The target is the flagellar basal-body rod protein FlgF, from Gammaproteobacteria.

Target sequence: MNDSTGVAEKTERPLDVAIQGAGYIAVQDKNGNEVYTRNGNIQQDDQGQLTIDGNLVLGDNGPIILPPNAIASFGSDGTLSVTPDDGDVTATMDIDRLKLVDIPVANLAKNPEGMLITADGVPAQRDENIKVSGGFLEGSNVSAVSEMMSSIAMNRQFEAQIKMMKTAEDISDAGNRLLRGS

Starting minibinder: PTYEELVEALEKLKEEVEKKYPEARINLKHYYTKKRKQNIVFIVLYVRKGPANTEAFPIWMFFDKSTTDEDREEAYRETRETIEELVKEVLSQ

Here is the predicted structure of the unmutated complex.
Amino acid sequence: MNDSTGVAEKTERPLDVAIQGAGYIAVQDKNGNEVYTRNGNIQQDDQGQLTIDGNLVLGDNGPIILPPNAIASFGSDGTLSVTPDDGDVTATMDIDRLKLVDIPVANLAKNPEGMLITADGVPAQRDENIKVSGGFLEGSNVSAVSEMMSSIAMNRQFEAQIKMMKTAEDISDAGNRLLRGS
Amino acid sequence: PTYEELVEALEKLKEEVEKKYPEARINLKHYYTKKRKQNIVFIVLYVRKGPANTEAFPIWMFFDKSTTDEDREEAYRETRETIEELVKEVLSQ
Repeated sequence: MNDSTGVAEKTERPLDVAIQGAGYIAVQDKNGNEVYTRNGNIQQDDQGQLTIDGNLVLGDNGPIILPPNAIASFGSDGTLSVTPDDGDVTATMDIDRLKLVDIPVANLAKNPEGMLITADGVPAQRDENIKVSGGFLEGSNVSAVSEMMSSIAMNRQFEAQIKMMKTAEDISDAGNRLLRGS
Repeated sequence: PTYEELVEALEKLKEEVEKKYPEARINLKHYYTKKRKQNIVFIVLYVRKGPANTEAFPIWMFFDKSTTDEDREEAYRETRETIEELVKEVLSQ
């Protein structure tokens, strides 16, 4: 289908974004490869990772992770800001930024899973001129399902974060460990 | 250590880790919430496994008026140990 970019539609979900004009959002698939999408329906998993269709949303240094107990929003350049969920807007701070790229049609391909990739196999470079609208979705991406996973409702206790990270990929179940179990 | 001394030590730890491990990057943010009266330190450790394959591990800490110097010293030790173990774990895969 030619031009799937319809009109940006306000959804009021803070993690929804609509790309203005041309461009793509970079994500990391389950195999660790960088792939691209125009779908801006961003979800937060129970580990604070941002995902689109199960792929990790990429920022400045890799997958974007949100702190707990915070409300996120995107600025027009893809900057991700958080405000404590207790309403103290004076504590708002920038924590990361979407990797937004422009890929020429001549260098655009699909992988076997149907995701967009660069034909030359080189990860696309960030394009500083791409703008987004936070709280909007491109019309072709809007679905009847508006019930996103509420990232704020997911229970992540901040004091347990240091300890639980050592169990994320457990390779020390017999040797030296900080936590027992899992 | 005071909160400010802890933040300074964590900044130095970031520099040390990034120098020691070319594959590692640390995003270190800290801020204060007036309503909760807490200082928050938020760290994400990134470890590159390949040209487009990077793992990310969050670490965060909350401090308030009840937090002792000993609590902050322990937080630093656990953070340093966790970062070293995670980098080595990822790079050994």

All structures and binding effects here are computed by a model, not measured.

Is the binder predicted to bind FlgF better with T33S, K35Y, W60Y and L86I? Its Thr33 rests on target Pro84, its Lys35 on target Asp86, and its Trp60 on target Pro67, Pro68 and Gln161, while its Leu86 has no steady contact. No, about the same, so the starting design remains our baseline. Ser33 only grazes target Asp86, Tyr35 holds that residue, and Tyr60 keeps just target Pro68. New polar contacts from binder Lys29 and Lys34 may offset the lost packing.

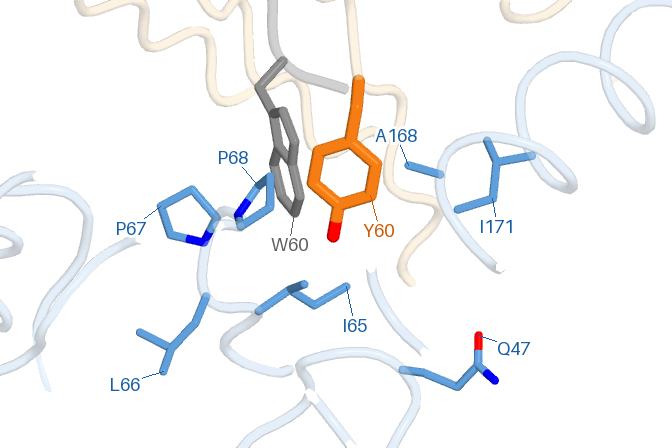
W60Y near target Pro67 and Pro68, with the old side chain gray, the new one orange and target residues blue. Throughout, dashed lines are the polar contacts of just the one model drawn; the text counts only contacts that most of the models share.

Could you say whether, after Y31V, W60L, F62L and L86K, the binder should attach better? Its Tyr31 lies against target Pro84 and Met93, Trp60 covers the target's Pro67 and Pro68, Phe62 brushes that same Pro68, and Leu86 has no partner. No, it is predicted to attach far less well. The model cannot place this mutant reliably. Stripping three aromatic rings from the strands plausibly removes too much packing surface, though we cannot blame any single change.

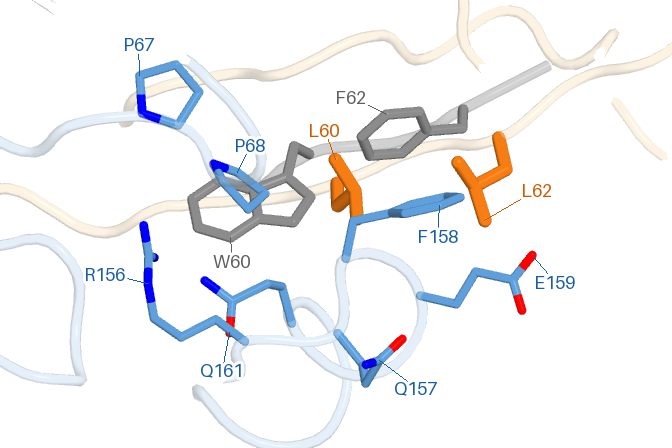
W60L and F62L, with the mutant laid onto the baseline's pose, near target Pro67, Pro68 and Gln161.

Can P58I be regarded as beneficial for engaging the target? Pro58, in the binder's third strand, sits against target Ile65. No, it is computed to be strongly detrimental. Isoleucine still reaches Ile65, but the binder shifts and its Ala56 loses that contact, even as its Ala52 gains a backbone hydrogen bond to target Gln28. Proline's ring may hold the strand in a shape that fits here.

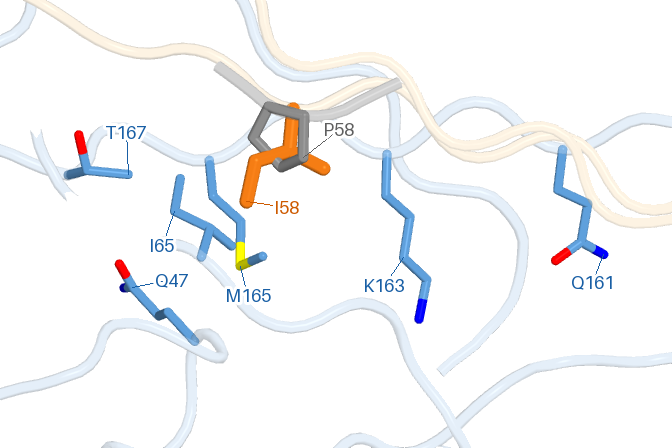
P58I with target Ile65 and Gln47.

Do we expect tighter binding with Y46V, P58W, F62R and T79F? Binder Tyr46, in the second strand, lies along target Asn61, Gly62 and Pro63 and hydrogen-bonds to the last one's backbone. Pro58 meets target Ile65, Phe62 skims target Pro68, and Thr79, in the binder's second helix, has no lasting contact. No, the prediction is much worse. No dependable pose emerges to explain it. Losing Pro58 is a reasonable suspect, but the other changes may contribute.

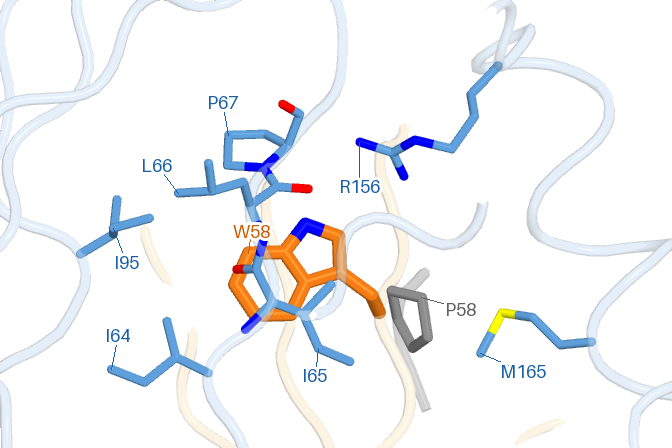
P58W, with the mutant laid onto the baseline's pose, near target Ile65, Leu66 and Pro67.

Would you say the binder attaches better after A56K? Its small Ala56, on the third strand, nestles against target Pro63 and Ile65. No, in the model it attaches less well. Lysine keeps both contacts and adds packing and a hydrogen bond with target Gln49, so the contacts alone do not explain the loss. Perhaps a long, charged side chain is costly beside this nonpolar patch.

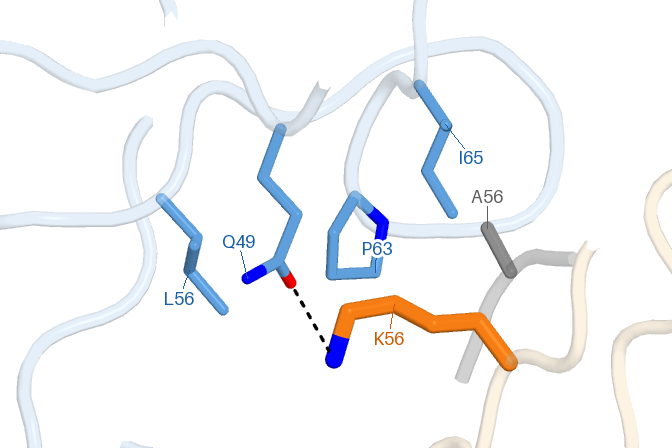
A56K among target Gln49, Pro63 and Ile65.

Can we count Y32R, K35L, Y46E and N53H as helpful? The binder's Tyr32 grazes target Ala91, its Lys35 and Tyr46 hydrogen-bond to the backbones of target Asp86 and Pro63 respectively, and its Asn53 leans on target Gly32. No, they are predicted to be very harmful. The mutant has no trustworthy placement. Removing a lysine and adding a glutamate might suit this aspartate-bearing surface poorly, but that is conjecture.

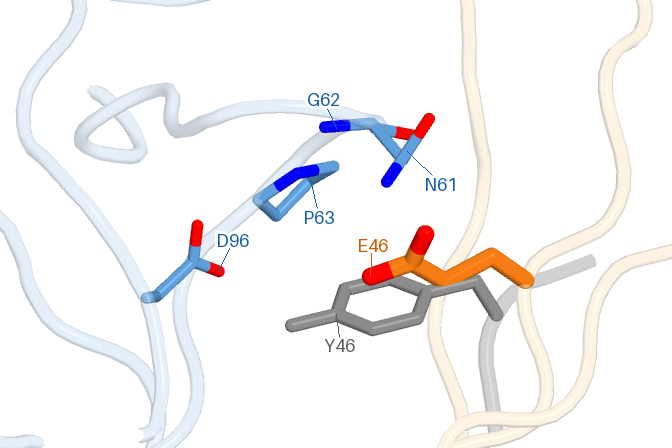
Y46E with target Asn61, Gly62, Pro63 and Asp96.

Does modelled binding improve with F42L, N53Q, F57M and E89W? Binder Phe42, on the second strand, covers target Leu66 and Pro67. Asn53 meets target Gly32, Phe57 just reaches target Ile65, and Glu89 has no stable partner. No, it gets worse. Leu42 retains only target Pro67, Gln53 keeps target Gly32, Met57 makes no steady contact, and Trp89 finds target Ser172. Thinner packing at binder position 42 is a plausible cause, though it is not tested alone.

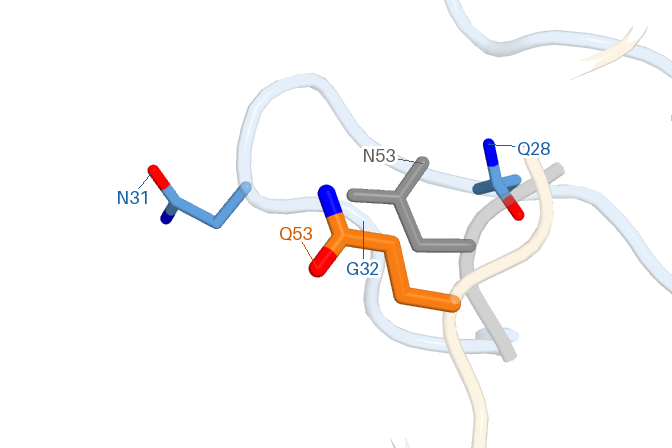
N53Q beside target Gln28, Asn31 and Gly32.

Could you tell whether Y46A makes the binder attach better? It removes the ring that lies along target Asn61 to Pro63, along with the hydrogen bond to Pro63's backbone. No, predicted attachment is about as before. Alanine touches only target Asn61, so tyrosine's extra contacts seem to bring little net benefit. We keep the baseline.

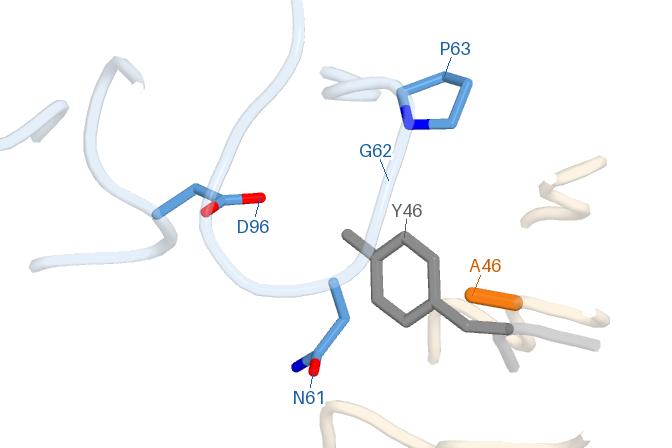
Y46A beside target Asn61, Gly62 and Pro63.

Is P58M beneficial for engagement? Here a flexible, unbranched side chain replaces the binder proline resting on target Ile65. No, the model finds it detrimental. Methionine also contacts Ile65, with the binder repositioned. Its flexibility may make it less disruptive than isoleucine, but it cannot restrain the backbone as proline does.

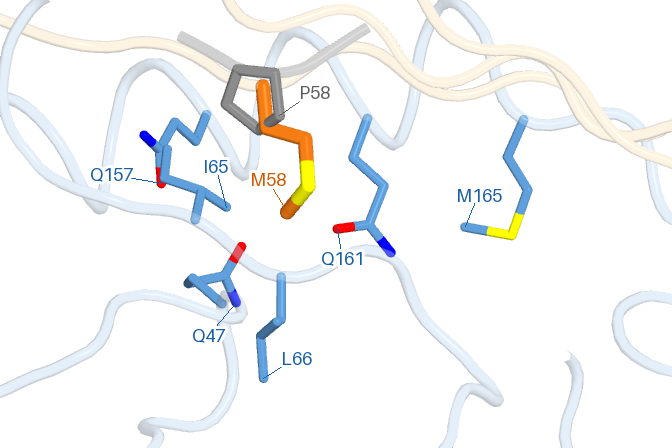
P58M near target Ile65, Leu66 and Gln47.

Does the binder bind better with P58A, which puts a mere methyl group where the proline meets target Ile65? No, it is predicted to bind worse. Alanine keeps that contact, and again the pose moves. Excess bulk therefore seems an incomplete explanation at this position, and proline's particular geometry is the likelier requirement.

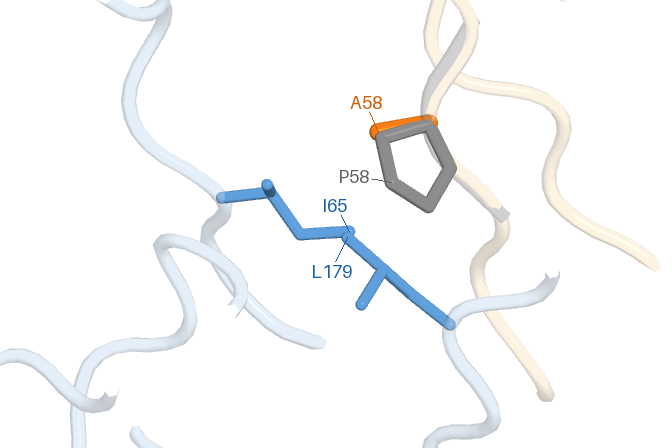
P58A, with the old binder laid onto the new pose, near target Ile65 and Leu179.

Would you expect firmer attachment after Y31N, R36Q, P58I and I59M? Binder Tyr31 contacts target Pro84 and Met93, and the binder's loop residue Arg36 forms salt bridges with target Asp85 and Asp86. Pro58 meets target Ile65, while Ile59 has no steady partner. No, computed attachment is far weaker. Asn31 hydrogen-bonds to the target backbone from Thr90 to Thr92, but Gln36 loses the salt bridges and binder Tyr46 lets go of target Pro63. Ile58 touches target Ile65 and Pro67. Since P58I is very damaging alone, it could account for much of this.

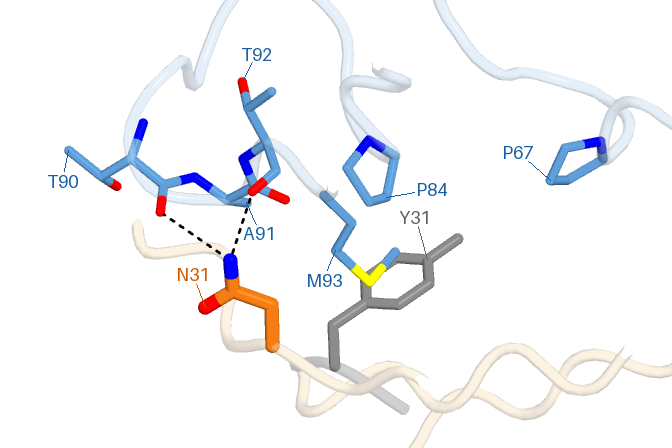
Y31N with target Pro84, Thr90, Ala91, Thr92 and Met93.

Can Y46H be regarded as beneficial? The binder's tyrosine, remember, spans target Asn61, Gly62 and Pro63 and hydrogen-bonds to the backbone there. Yes, it is predicted to be beneficial, and this mutant becomes the baseline. Histidine keeps the hydrogen bond and the packing on Asn61 and Gly62, while binder Thr33 leaves target Pro84. With alanine roughly matching tyrosine, we might infer that a compact polar ring makes this bond in a more comfortable pose.

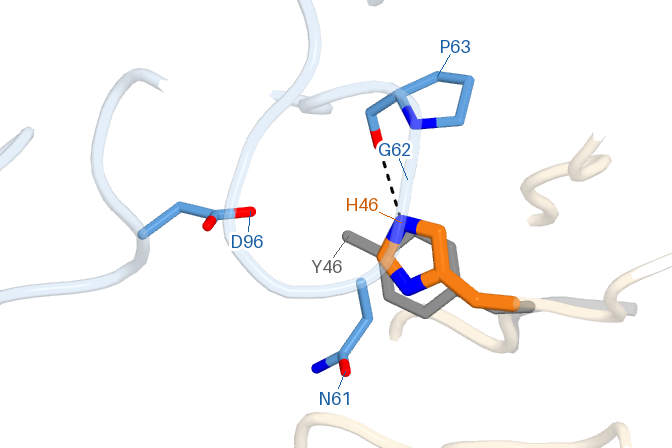
Y46H against target Asn61, Gly62 and Pro63.

Does this new baseline bind better with W60R? Its Trp60, on the third strand, now rests on target Pro67 and Pro68. Yes, predicted binding is better, and we carry Arg60 forward with His46. Arginine lies against target Pro68 and Met165 and hydrogen-bonds to the backbone of target Gln47. Its long stem probably preserves useful packing while its tip adds a polar anchor.

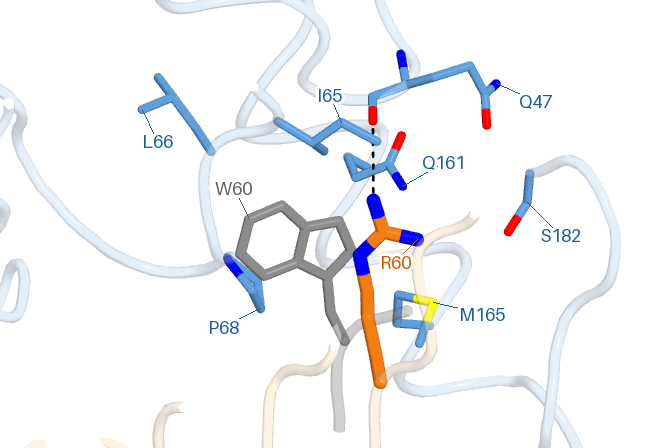
W60R among target Gln47, Pro68 and Met165.

Could you say whether K29H, R36H, A52G and F62Y improve attachment? Binder Lys29 contacts target Met93 and Ile95 and the backbone of Asp94, while Arg36 meets target Asn69 and pairs with Asp85. Ala52 touches target Glu34, and Phe62 now covers target Pro68 and Met165. Yes, the modelled binder attaches better, and all four changes join the baseline. His29 keeps target Ile95, His36 keeps target Asn69, Gly52 makes only glancing contacts, and Tyr62 retains phenylalanine's partners. Binder Ile40 gains target Pro68, though binder Asn27 loses a hydrogen bond. Better seating on Pro68 may outweigh the lost polar contacts, but no change can be credited alone.

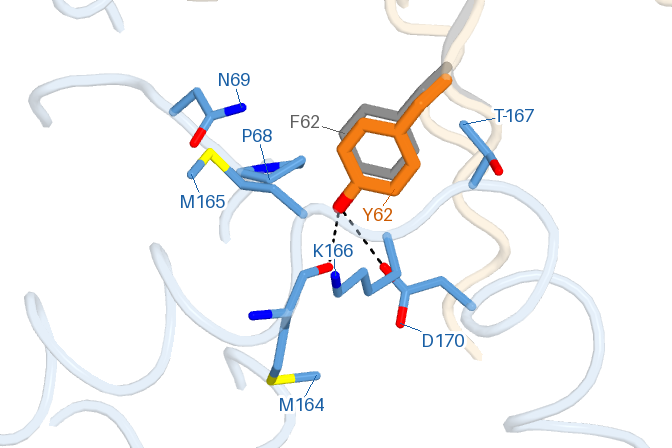
F62Y near target Pro68, Asn69 and Met165.

Is R25K an advantage for engaging FlgF? Arg25, on the binder's first strand, leans on target Asn61. No, it is inconsequential in the prediction, and we keep arginine. Lysine makes the same contact, suggesting that either long, positive side chain will serve.

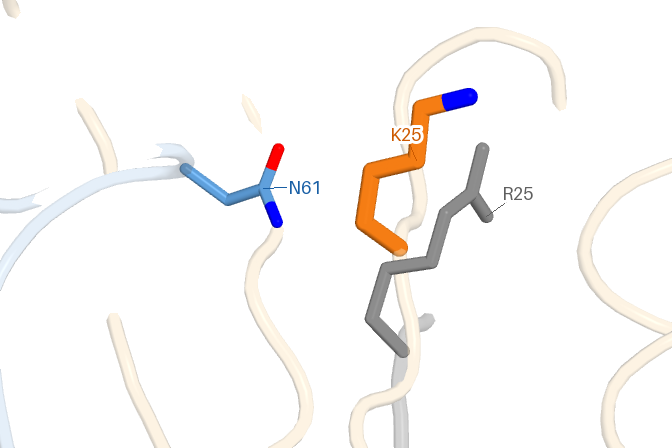
R25K beside target Asn61.

Is binding better with P58L in this updated baseline, where binder Pro58 still sits on target Ile65? No, it is computed to be far worse. Leucine touches Ile65 too, but the binder moves, its Ile40 losing target Pro68 as its Tyr31 picks up target Pro84. Once more, proline seems to matter for how the whole sheet sits.

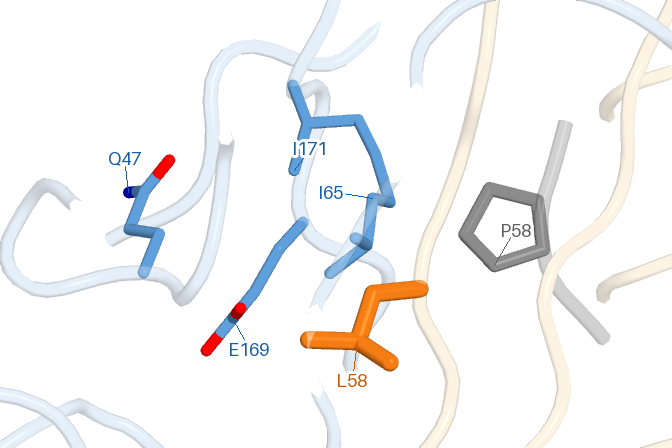
P58L near target Ile65 and Gln47.

Would you say the binder holds on better after H36E? Its loop residue His36 rests against target Asn69. No, the predicted hold is about as before, and histidine stays. Glutamate scarcely reaches Asn69, which suggests that this side chain contributes little in the present pose.

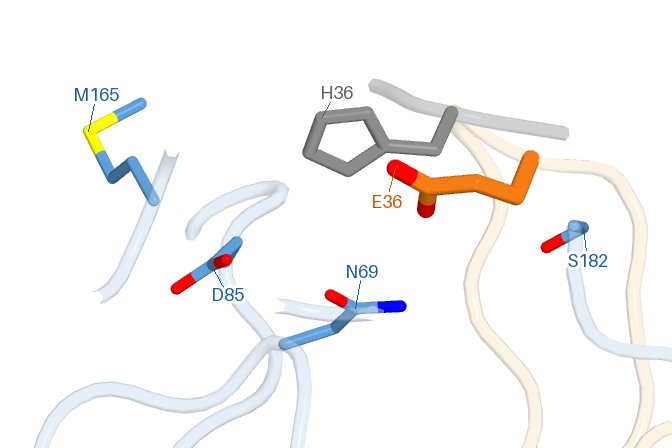
H36E with target Asn69 and Asp85.

Can K34R, H46Y, T82L and V87I together be called beneficial? Binder Lys34 holds target Asp86 through packing and a backbone hydrogen bond, and His46 bonds to the backbone of target Pro63. In the binder's second helix, Thr82 grazes target Ala174 and Val87 has no steady contact. No, their computed effect is negligible, so the baseline stands. Arg34 adds a salt bridge to target Asp88, Tyr46 regains packing on target Pro63, and neither helix residue engages. Target Arg156 pairs with binder Glu55 but also nears the like-charged binder Lys49. Gains and losses may cancel, masking any cost of restoring tyrosine.

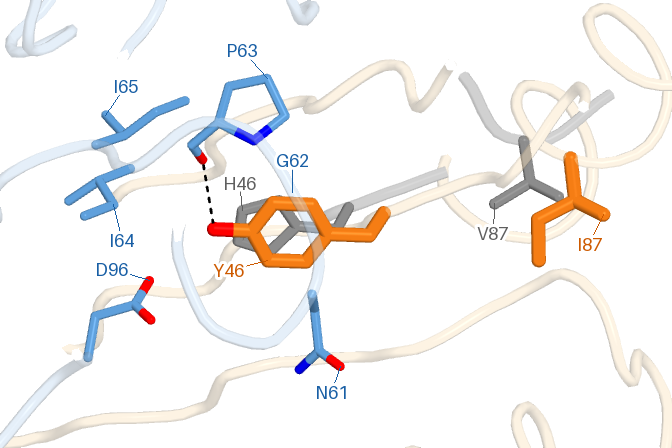
H46Y and V87I, with target Asn61, Gly62, Pro63 and Ile65.

The best design overall thus carries K29H, R36H, Y46H, A52G, W60R and F62Y. It is predicted to bind far better than the start, with a confidently modelled interface.

Final sequence: PTYEELVEALEKLKEEVEKKYPEARINLHHYYTKKHKQNIVFIVLHVRKGPGNTEAFPIRMYFDKSTTDEDREEAYRETRETIEELVKEVLSQ

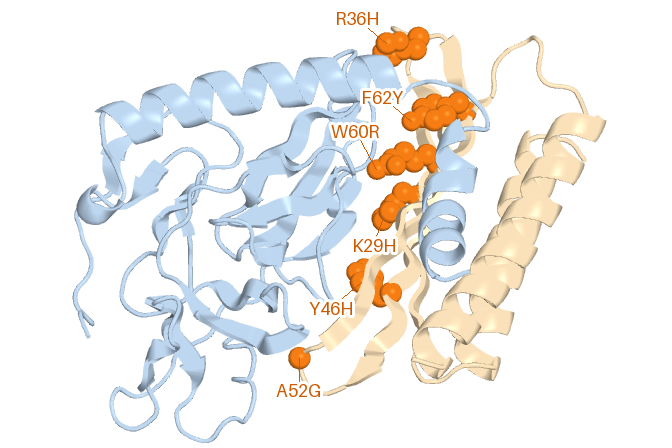
The whole final complex, with the target pale blue, the binder pale orange and side chains that differ from the start as orange spheres.

So what does FlgF want from a binder? The predictions favor a sheet fitted against the target loop from Asn61 to Asn69. Binder Phe42, Val44, Ala56 and Pro58 gather around target Ile65, while binder Tyr31, Ile40 and Tyr62 extend the cover over target Pro67 and Pro68. The clearest preference is for proline at binder position 58, and small alanine beats lysine at 56. Around this nonpolar center, the model favors side chains that hydrogen-bond to the target's backbone: compact histidine at 46 for target Pro63, and long arginine at 60 for target Gln47. The binder's His29, His36, Gly52 and Tyr62 are supported only as a group.

The predictions argue against replacing Pro58 and, less certainly because those changes come in groups, against shrinking the aromatic residues at binder positions 31, 42 and 62. They also caution against chasing extra hydrogen bonds or salt bridges, which need not help when the whole binder shifts.